# Binding the strand edge and helix of an Asp23/Gls24 family protein

An exposed β-strand lying beside a helix poses two chemical problems at once. Its backbone offers hydrogen bonds in a fixed geometry, while the neighbouring surface mixes nonpolar side chains with polar groups that are costly to bury without a partner. The target here, an Asp23/Gls24 family envelope stress response protein from the Terrabacteria group, presents such a site to a 71-residue minibinder.

Target sequence: MSGSIQITEAALASLIGLTAHEIPGVVGMAPANLKEGLSRVLGRANVSDGVVIGKDGGKFTADLYIVAAYGVNIPRVAENITERVQHIVKTQAGIDLAALRVHAVGVQRV

Starting binder: GPPPRASLNVEYRRDGREFEHVFEFRGGEDLEQLARAVLWLAEDLDPDRRYRVNLDPEEEEEFERALARLQ

This is the structural model for those sequences.
Amino acid sequence: MSGSIQITEAALASLIGLTAHEIPGVVGMAPANLKEGLSRVLGRANVSDGVVIGKDGGKFTADLYIVAAYGVNIPRVAENITERVQHIVKTQAGIDLAALRVHAVGVQRV
Amino acid sequence: GPPPRASLNVEYRRDGREFEHVFEFRGGEDLEQLARAVLWLAEDLDPDRRYRVNLDPEEEEEFERALARLQ
């Protein structure tokens, strides 16, 4: 896809969230525990998906808030998320994220 | 919700780029998950990976017991 189509922040957050949710060991994206200041700046949909999109020097940044399955190797899951998200965002949206951080904010039995 | 009682920061390099992840643990069952993560990181000897554990002092004994149970 050429650069003729502009991606919205909501679409970017959805792409990232869907990608992260498919990684083994991810139960889901974080619920309504996200900081209120960020949700007000970035819109409710981005916060409710557990993906917070920001800007740094005109480039997009992303913070992902996930709940991991009980007993998984959480550091490995976070690395897998990072690799997959960076790949998908680059290849499908043409965006190089300036920063990508994964926050595992809870664990849940499945 | 309650603030985390422990956290784990992991820094690593992949393909020449630097990454950092933050994991938050709230105590009890979460200290076992922290201990599992630390044991995995310590066993996976990767020179491009570093980690740091922030642990409230009152949680140190329980964390050490969790490590012992998992070894």

All structures are computed models, and all binding effects are predicted from them rather than measured.

Initially, the binder's second strand pairs with target V102 and A104, and its first helix rests against target Y70 and P75. Each variant makes one or two swaps in the working design, the best binder so far, and these are discarded unless stated otherwise.

## The paired strand and its flanks

R17->E/R49->H alters binder R17, which grazes target Q86, and loop residue R49, which forms a salt bridge with target E79. The pair is predicted to yield a far looser binder. No reliable complex emerges. Loss of the salt bridge may contribute, but cannot be separated from the charge reversal.

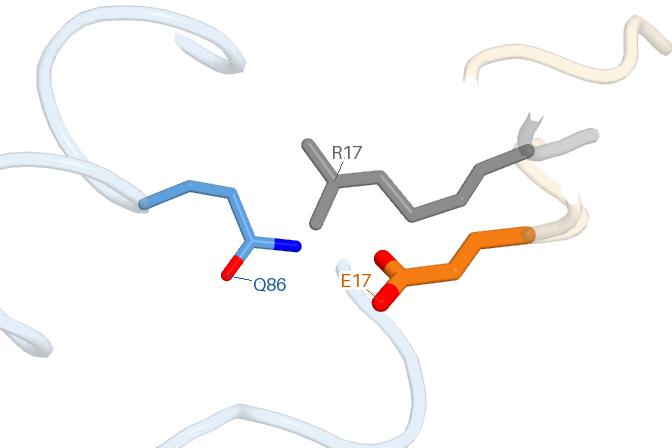
R17->E is shown near target Q86, with the old side chain gray, the new one orange and target residues blue. Dashes in these pictures mark polar contacts in a single prediction; only those that persist from model to model count as bonds in the text.

V22->I/E24->Y changes the strand residues that pair with the target backbone and lie against target H103 and V105, respectively. One would expect this variant to bind more tightly than the starting design. The backbone bonds persist, and binder Y24 still meets target V105, whose nonpolar surface may suit a ring better than a carboxylate. Neither swap is tested alone, and both enter the working design.

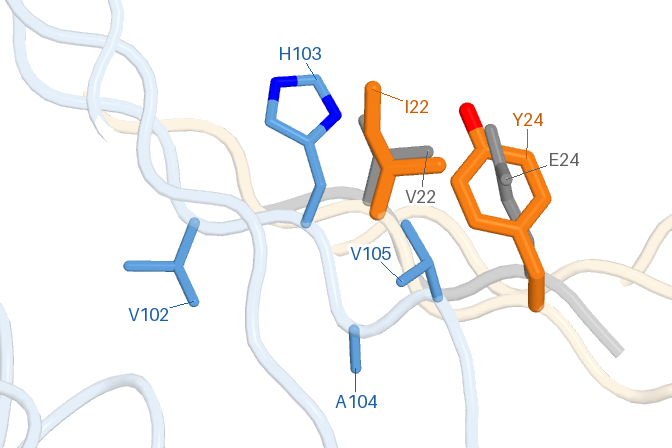
V22->I/E24->Y is shown along target V102, H103, A104 and V105.

F19->V/E29->D shortens a strand residue touching target T82 and Q86, and a helix residue bonded to target Y70 and R109. With these swaps, the binder is predicted to bind about equally well. Binder V19 keeps target T82, D29 keeps the salt bridge to target R109, and R26 gains a hydrogen bond to the target's G37 backbone, perhaps offsetting the lost contacts.

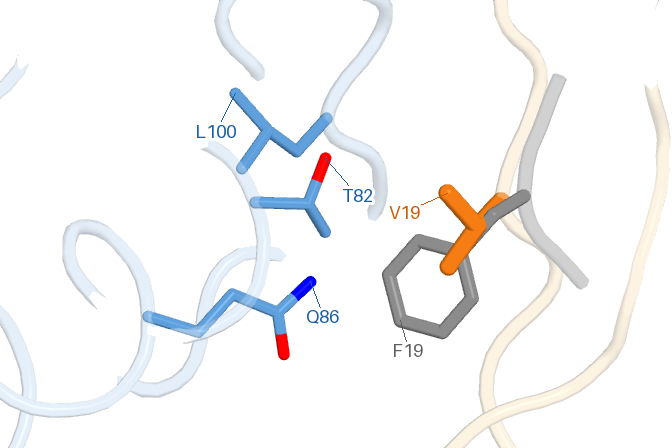
F19->V is shown with target T82, Q86 and L100.

H21->L replaces a strand histidine that nestles against target A78, E79 and V102 and hydrogen-bonds to T82. The swap yields a looser binder in the prediction. Leucine reaches target I74, P75, A78 and V102 but cannot bond to the threonine, and binder F23 loses touch with target P75 and A78. Nonpolar contact apparently does not repay these losses.

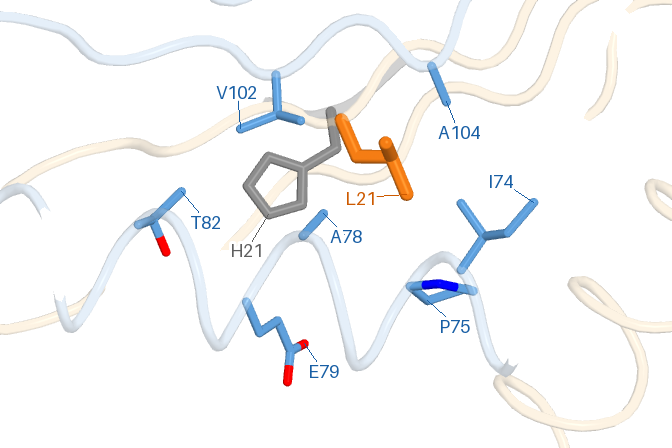
H21->L is shown among target I74, P75, A78, T82 and V102.

## The binder helix and the adjoining strand

I22->M/Q33->L changes a backbone-paired strand residue and a helix glutamine that touches target Y70 and V107 and bonds to the G71 backbone. One would expect weaker binding than with the working design. Pairing and packing survive, and binder H21 gains a bond to the target's V102 backbone, but the G71 bond disappears. Methionine's flexibility or leucine's lack of polarity could be responsible.

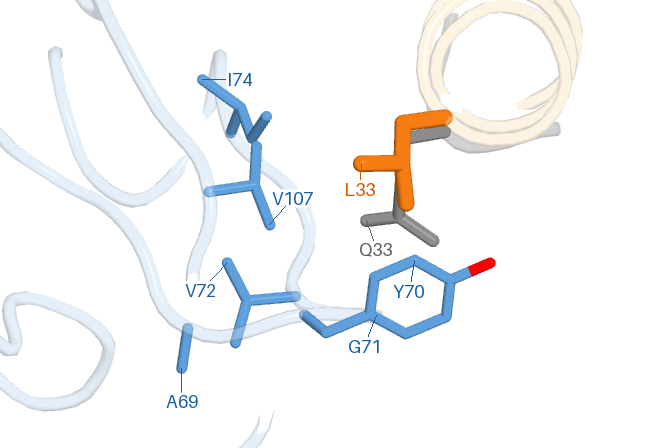
Q33->L is shown beside target Y70, G71 and V107.

F25->Y/E29->R involves binder F25, which only brushes target I74, and E29, the partner of target Y70 and R109. If these swaps are made, the binder is predicted to bind worse. The tyrosine remains marginal, while the new arginine sits close to target R109. Turning a salt bridge into a repulsion is the likelier cause, though it is not isolated.

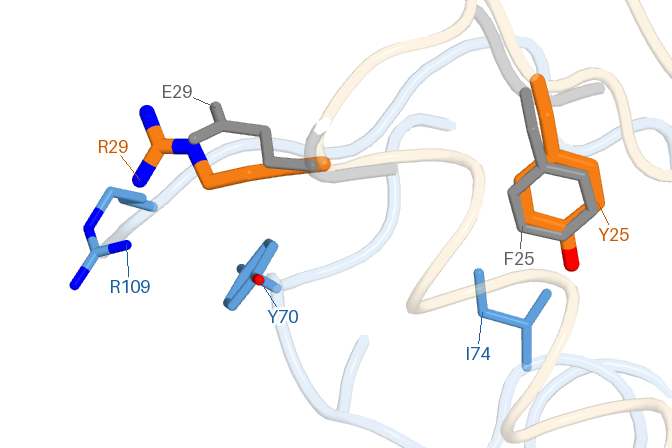
F25->Y/E29->R is shown with target Y70, I74 and R109.

H21->V/N54->V removes the histidine bonded to target T82 and a third-strand asparagine without lasting target contact. The modelled result is a looser binder. Binder V21 touches only target A78 and V102, and F23 loses target P75, although Y24 gains a bond to target H103. The deficit probably lies at position 21, as it does with leucine.

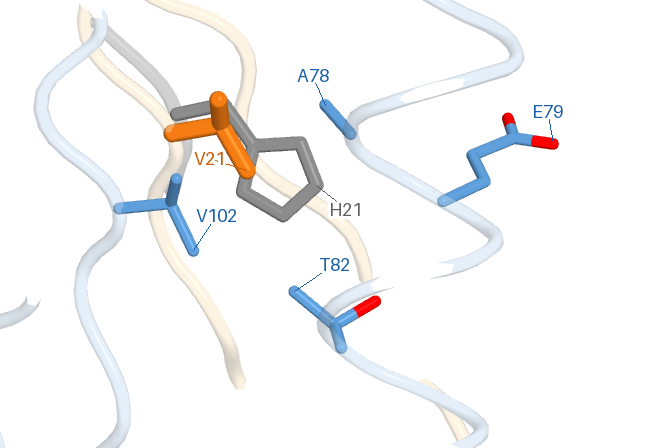
H21->V is shown with target A78, E79, T82 and V102.

F19->M/A37->M replaces the ring against target T82 and Q86 and the small helix residue against target P75. One would expect this variant to bind far more weakly. It cannot be placed on the target with confidence. Since valine at position 19 is tolerated in an earlier pair, crowding at position 37 is a reasonable suspicion.

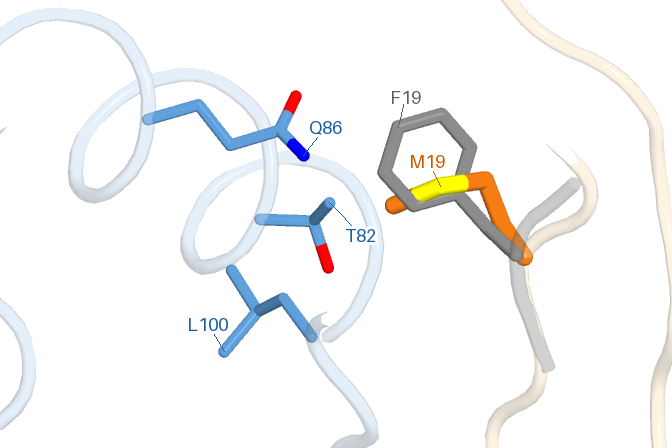
F19->M is shown near target T82, Q86 and L100.

H21->L/W40->E again removes the partner of target T82, along with a helix tryptophan covering target N73, P75 and R76. With both swaps, predicted binding is far worse. Binder E40 touches only target N73, L21 only target A78 and V102, and binder F23 and Q33 also shed contacts. Losing the broad ring plausibly compounds the cost of leucine.

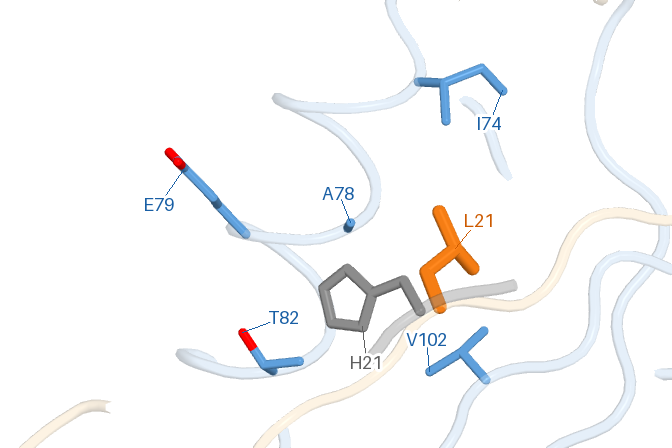
H21->L is shown with target I74, A78, E79, T82 and V102.

A37->L/L41->M changes two helix residues that both rest on target P75. Together they are predicted to yield a much looser binder. No dependable structure is available, but both variants that enlarge binder A37 fare badly, suggesting little room beside the proline. Each carries another swap, so this remains an inference.

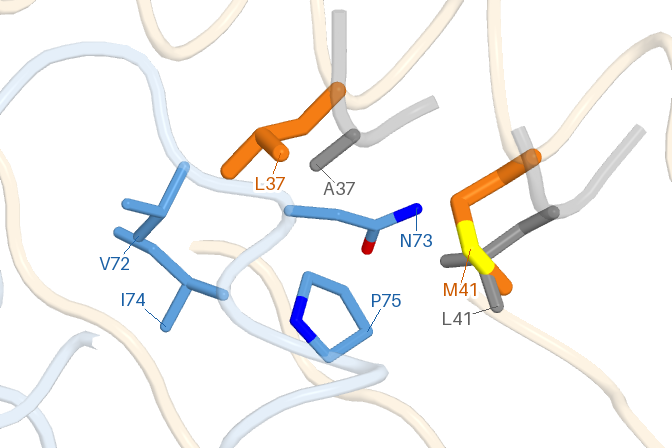
A37->L/L41->M is shown against target V72, N73, I74 and P75.

E20->K/Q33->R alters a strand glutamate that skims target L100, R101 and V102, and the glutamine contacting target Y70, G71 and V107. One would expect tighter binding, and both swaps join the working design. Binder K20 remains peripheral, R33 keeps the packing without the bond to target G71, and H21 gains a bond to the target's V102 backbone. These changes resemble those of I22->M/Q33->L, so the contacts do not explain the gain.

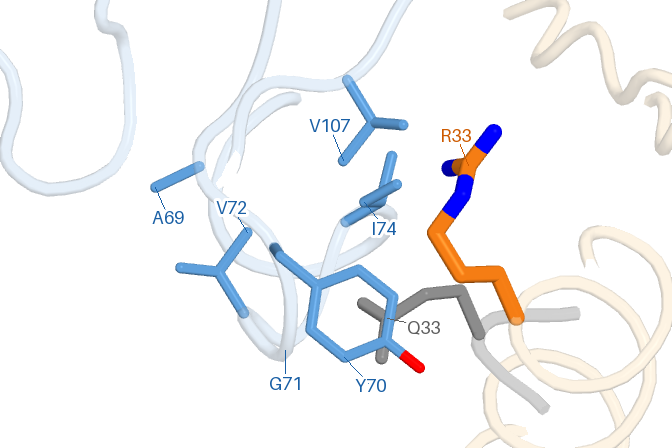
Q33->R is shown beside target Y70, G71 and V107.

## The groove between target helix and strand

K20->E/H21->L restores the peripheral glutamate and removes the histidine, which now touches target A78 and R101 and bonds to T82 and the V102 backbone. If both are made, the binder is expected to bind far worse. No credible complex forms in the model. Leucine's inability to make those bonds probably matters, and the charge reversal may add to it.

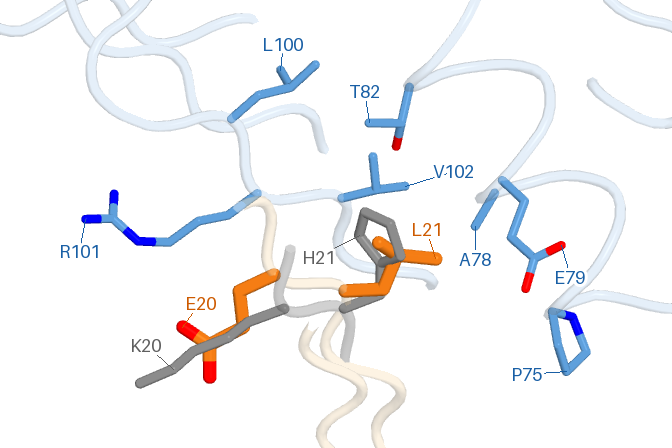
K20->E/H21->L is shown with target A78, T82, L100, R101 and V102.

F23->E replaces a strand phenylalanine surrounded by target I74, P75, A78 and A104. This swap alone yields a far looser predicted binder. Its placement is uncertain, but a carboxylate here would presumably give up water without finding a compensating charge, while leaving the ring's space partly empty.

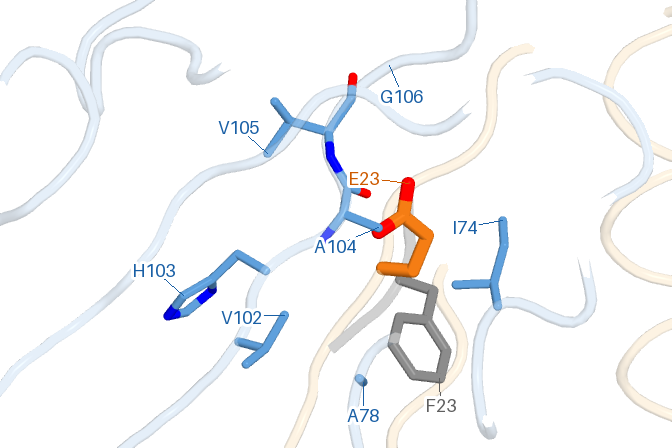
F23->E is overlaid on the earlier design's pose, near target I74, A78, V102 and A104.

H21->F exchanges the ring bonded to target T82 and V102 for a purely hydrocarbon one. One would expect much weaker binding than with the working design. The model settles on no clear arrangement. Aromatic character alone seems insufficient, perhaps because phenylalanine offers the threonine hydroxyl no polar partner.

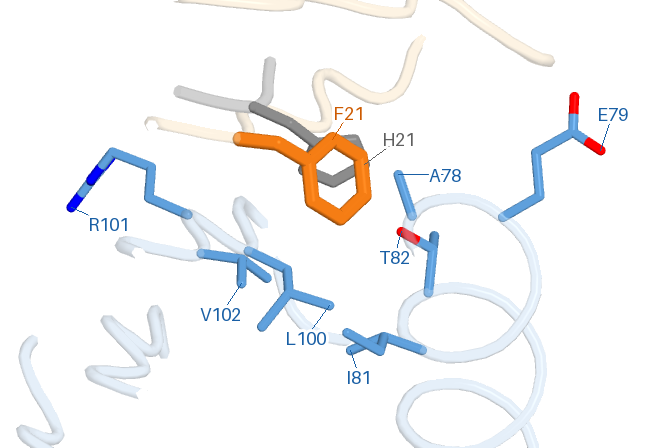
H21->F is shown among target A78, E79, I81, T82 and V102.

H21->W puts a larger, fused ring in place of the same histidine beside target A78, T82 and V102. With this swap, the binder is predicted to bind better, and it becomes the working design. Tryptophan hydrogen-bonds to target T82 while covering P75, A78, E79 and V102. Along the strand, binder R17 trades a bond to the target's L97 backbone for a salt bridge with target D96, and binder E18 pairs with target A98. Binder Y12 loses contact with target E79. The indole NH probably preserves the polar role that leucine, valine and phenylalanine cannot fill, while the ring adds surface.

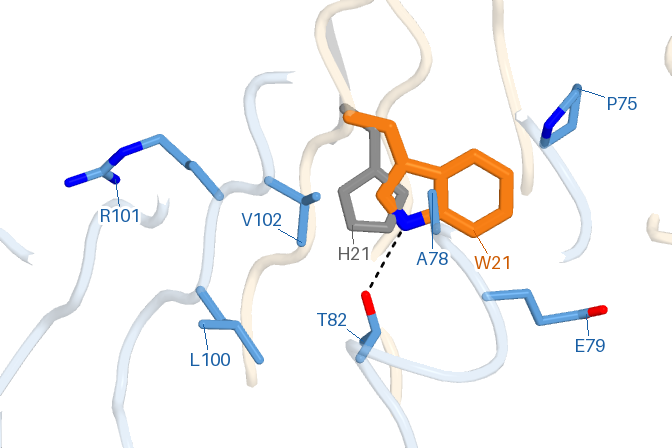
H21->W is shown among target P75, A78, E79, T82 and V102.

F19->E/W21->V changes the ring lying on target T82, Q86 and L100 together with the tryptophan in the groove. The pair is expected to yield a far looser binder. Its contacts cannot be assigned reliably, but removing both rings and the hydrogen bond to target T82 plausibly leaves the target helix poorly covered.

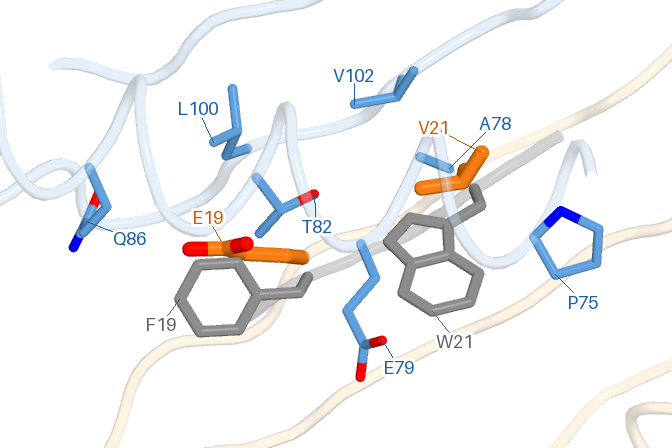
F19->E/W21->V is overlaid on the earlier design's pose, near target A78, T82, Q86, L100 and V102.

## The rim of the interface

R17->E/Y24->E replaces the arginine paired with target D96 and the tyrosine that bonds to target H103 and leans on V105. One would expect this variant to bind far more weakly. No well-defined complex results. Repulsion from target D96 and loss of the tyrosine contacts could both contribute, although the earlier R17->E variant fares badly before that salt bridge exists.

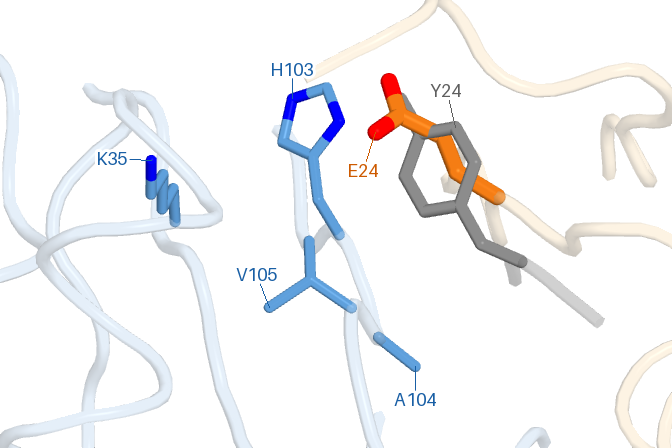
Y24->E is shown with target K35, H103, A104 and V105.

E18->D/W40->L shortens a strand residue paired with target A98 and L100 and shrinks the side chain over target N73 and P75. If these swaps are made, predicted binding is far worse. The binder has no convincing placement. Aspartate's low preference for strands and leucine's smaller surface are both plausible causes.

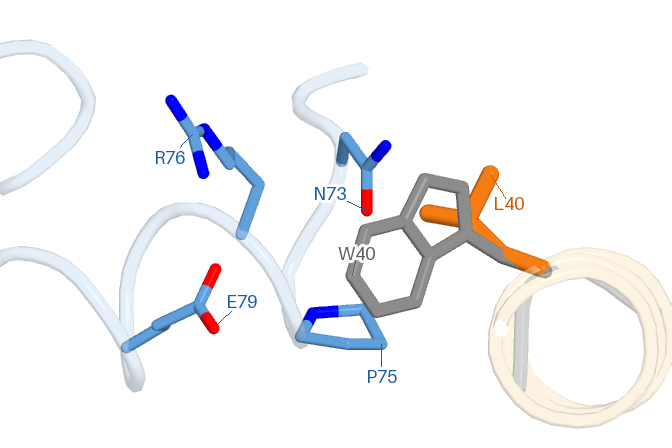
W40->L is overlaid on the earlier design's pose, near target N73, P75, R76 and E79.

## The interface as a whole

The best design carries E20->K/H21->W/V22->I/E24->Y/Q33->R. It is predicted to bind far better than the starting design, with a confidently modelled interface.

Its sequence is: GPPPRASLNVEYRRDGREFKWIFYFRGGEDLERLARAVLWLAEDLDPDRRYRVNLDPEEEEEFERALARLQ

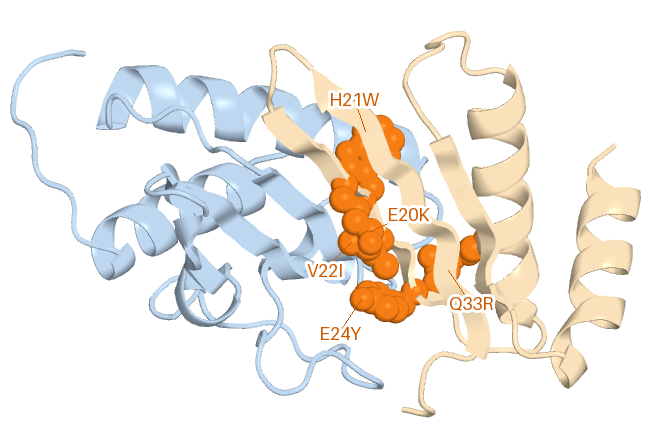
The whole final complex is shown with the target pale blue, the binder pale orange and side chains that differ from the start as orange spheres.

The predictions favor a binder strand, spanning positions 18 to 24, that pairs with the target backbone from A98 to A104 and turns large side chains toward the target helix. Single swaps give the clearest guidance. Binder position 21 does best with a ring that can hydrogen-bond to target T82, tryptophan ahead of histidine, and position 23 strongly prefers phenylalanine to glutamate against target I74, P75 and A78.

Paired swaps support more tentative preferences. On the binder strand these are arginine at 17 near target D96, a nonpolar residue at 19, and isoleucine at 22 with tyrosine at 24. Lysine at 20 is favored together with arginine at 33. Around target P75, the predictions favor the binder's small A37 flanked by W40 and L41, while binder R49 supplies a countercharge for target E79.

They disfavor purely hydrocarbon side chains at binder position 21 and acidic replacements for the interface rings. With less certainty, they also argue against added bulk at 37, a smaller side chain at 40, and a positive charge at 29 beside target R109.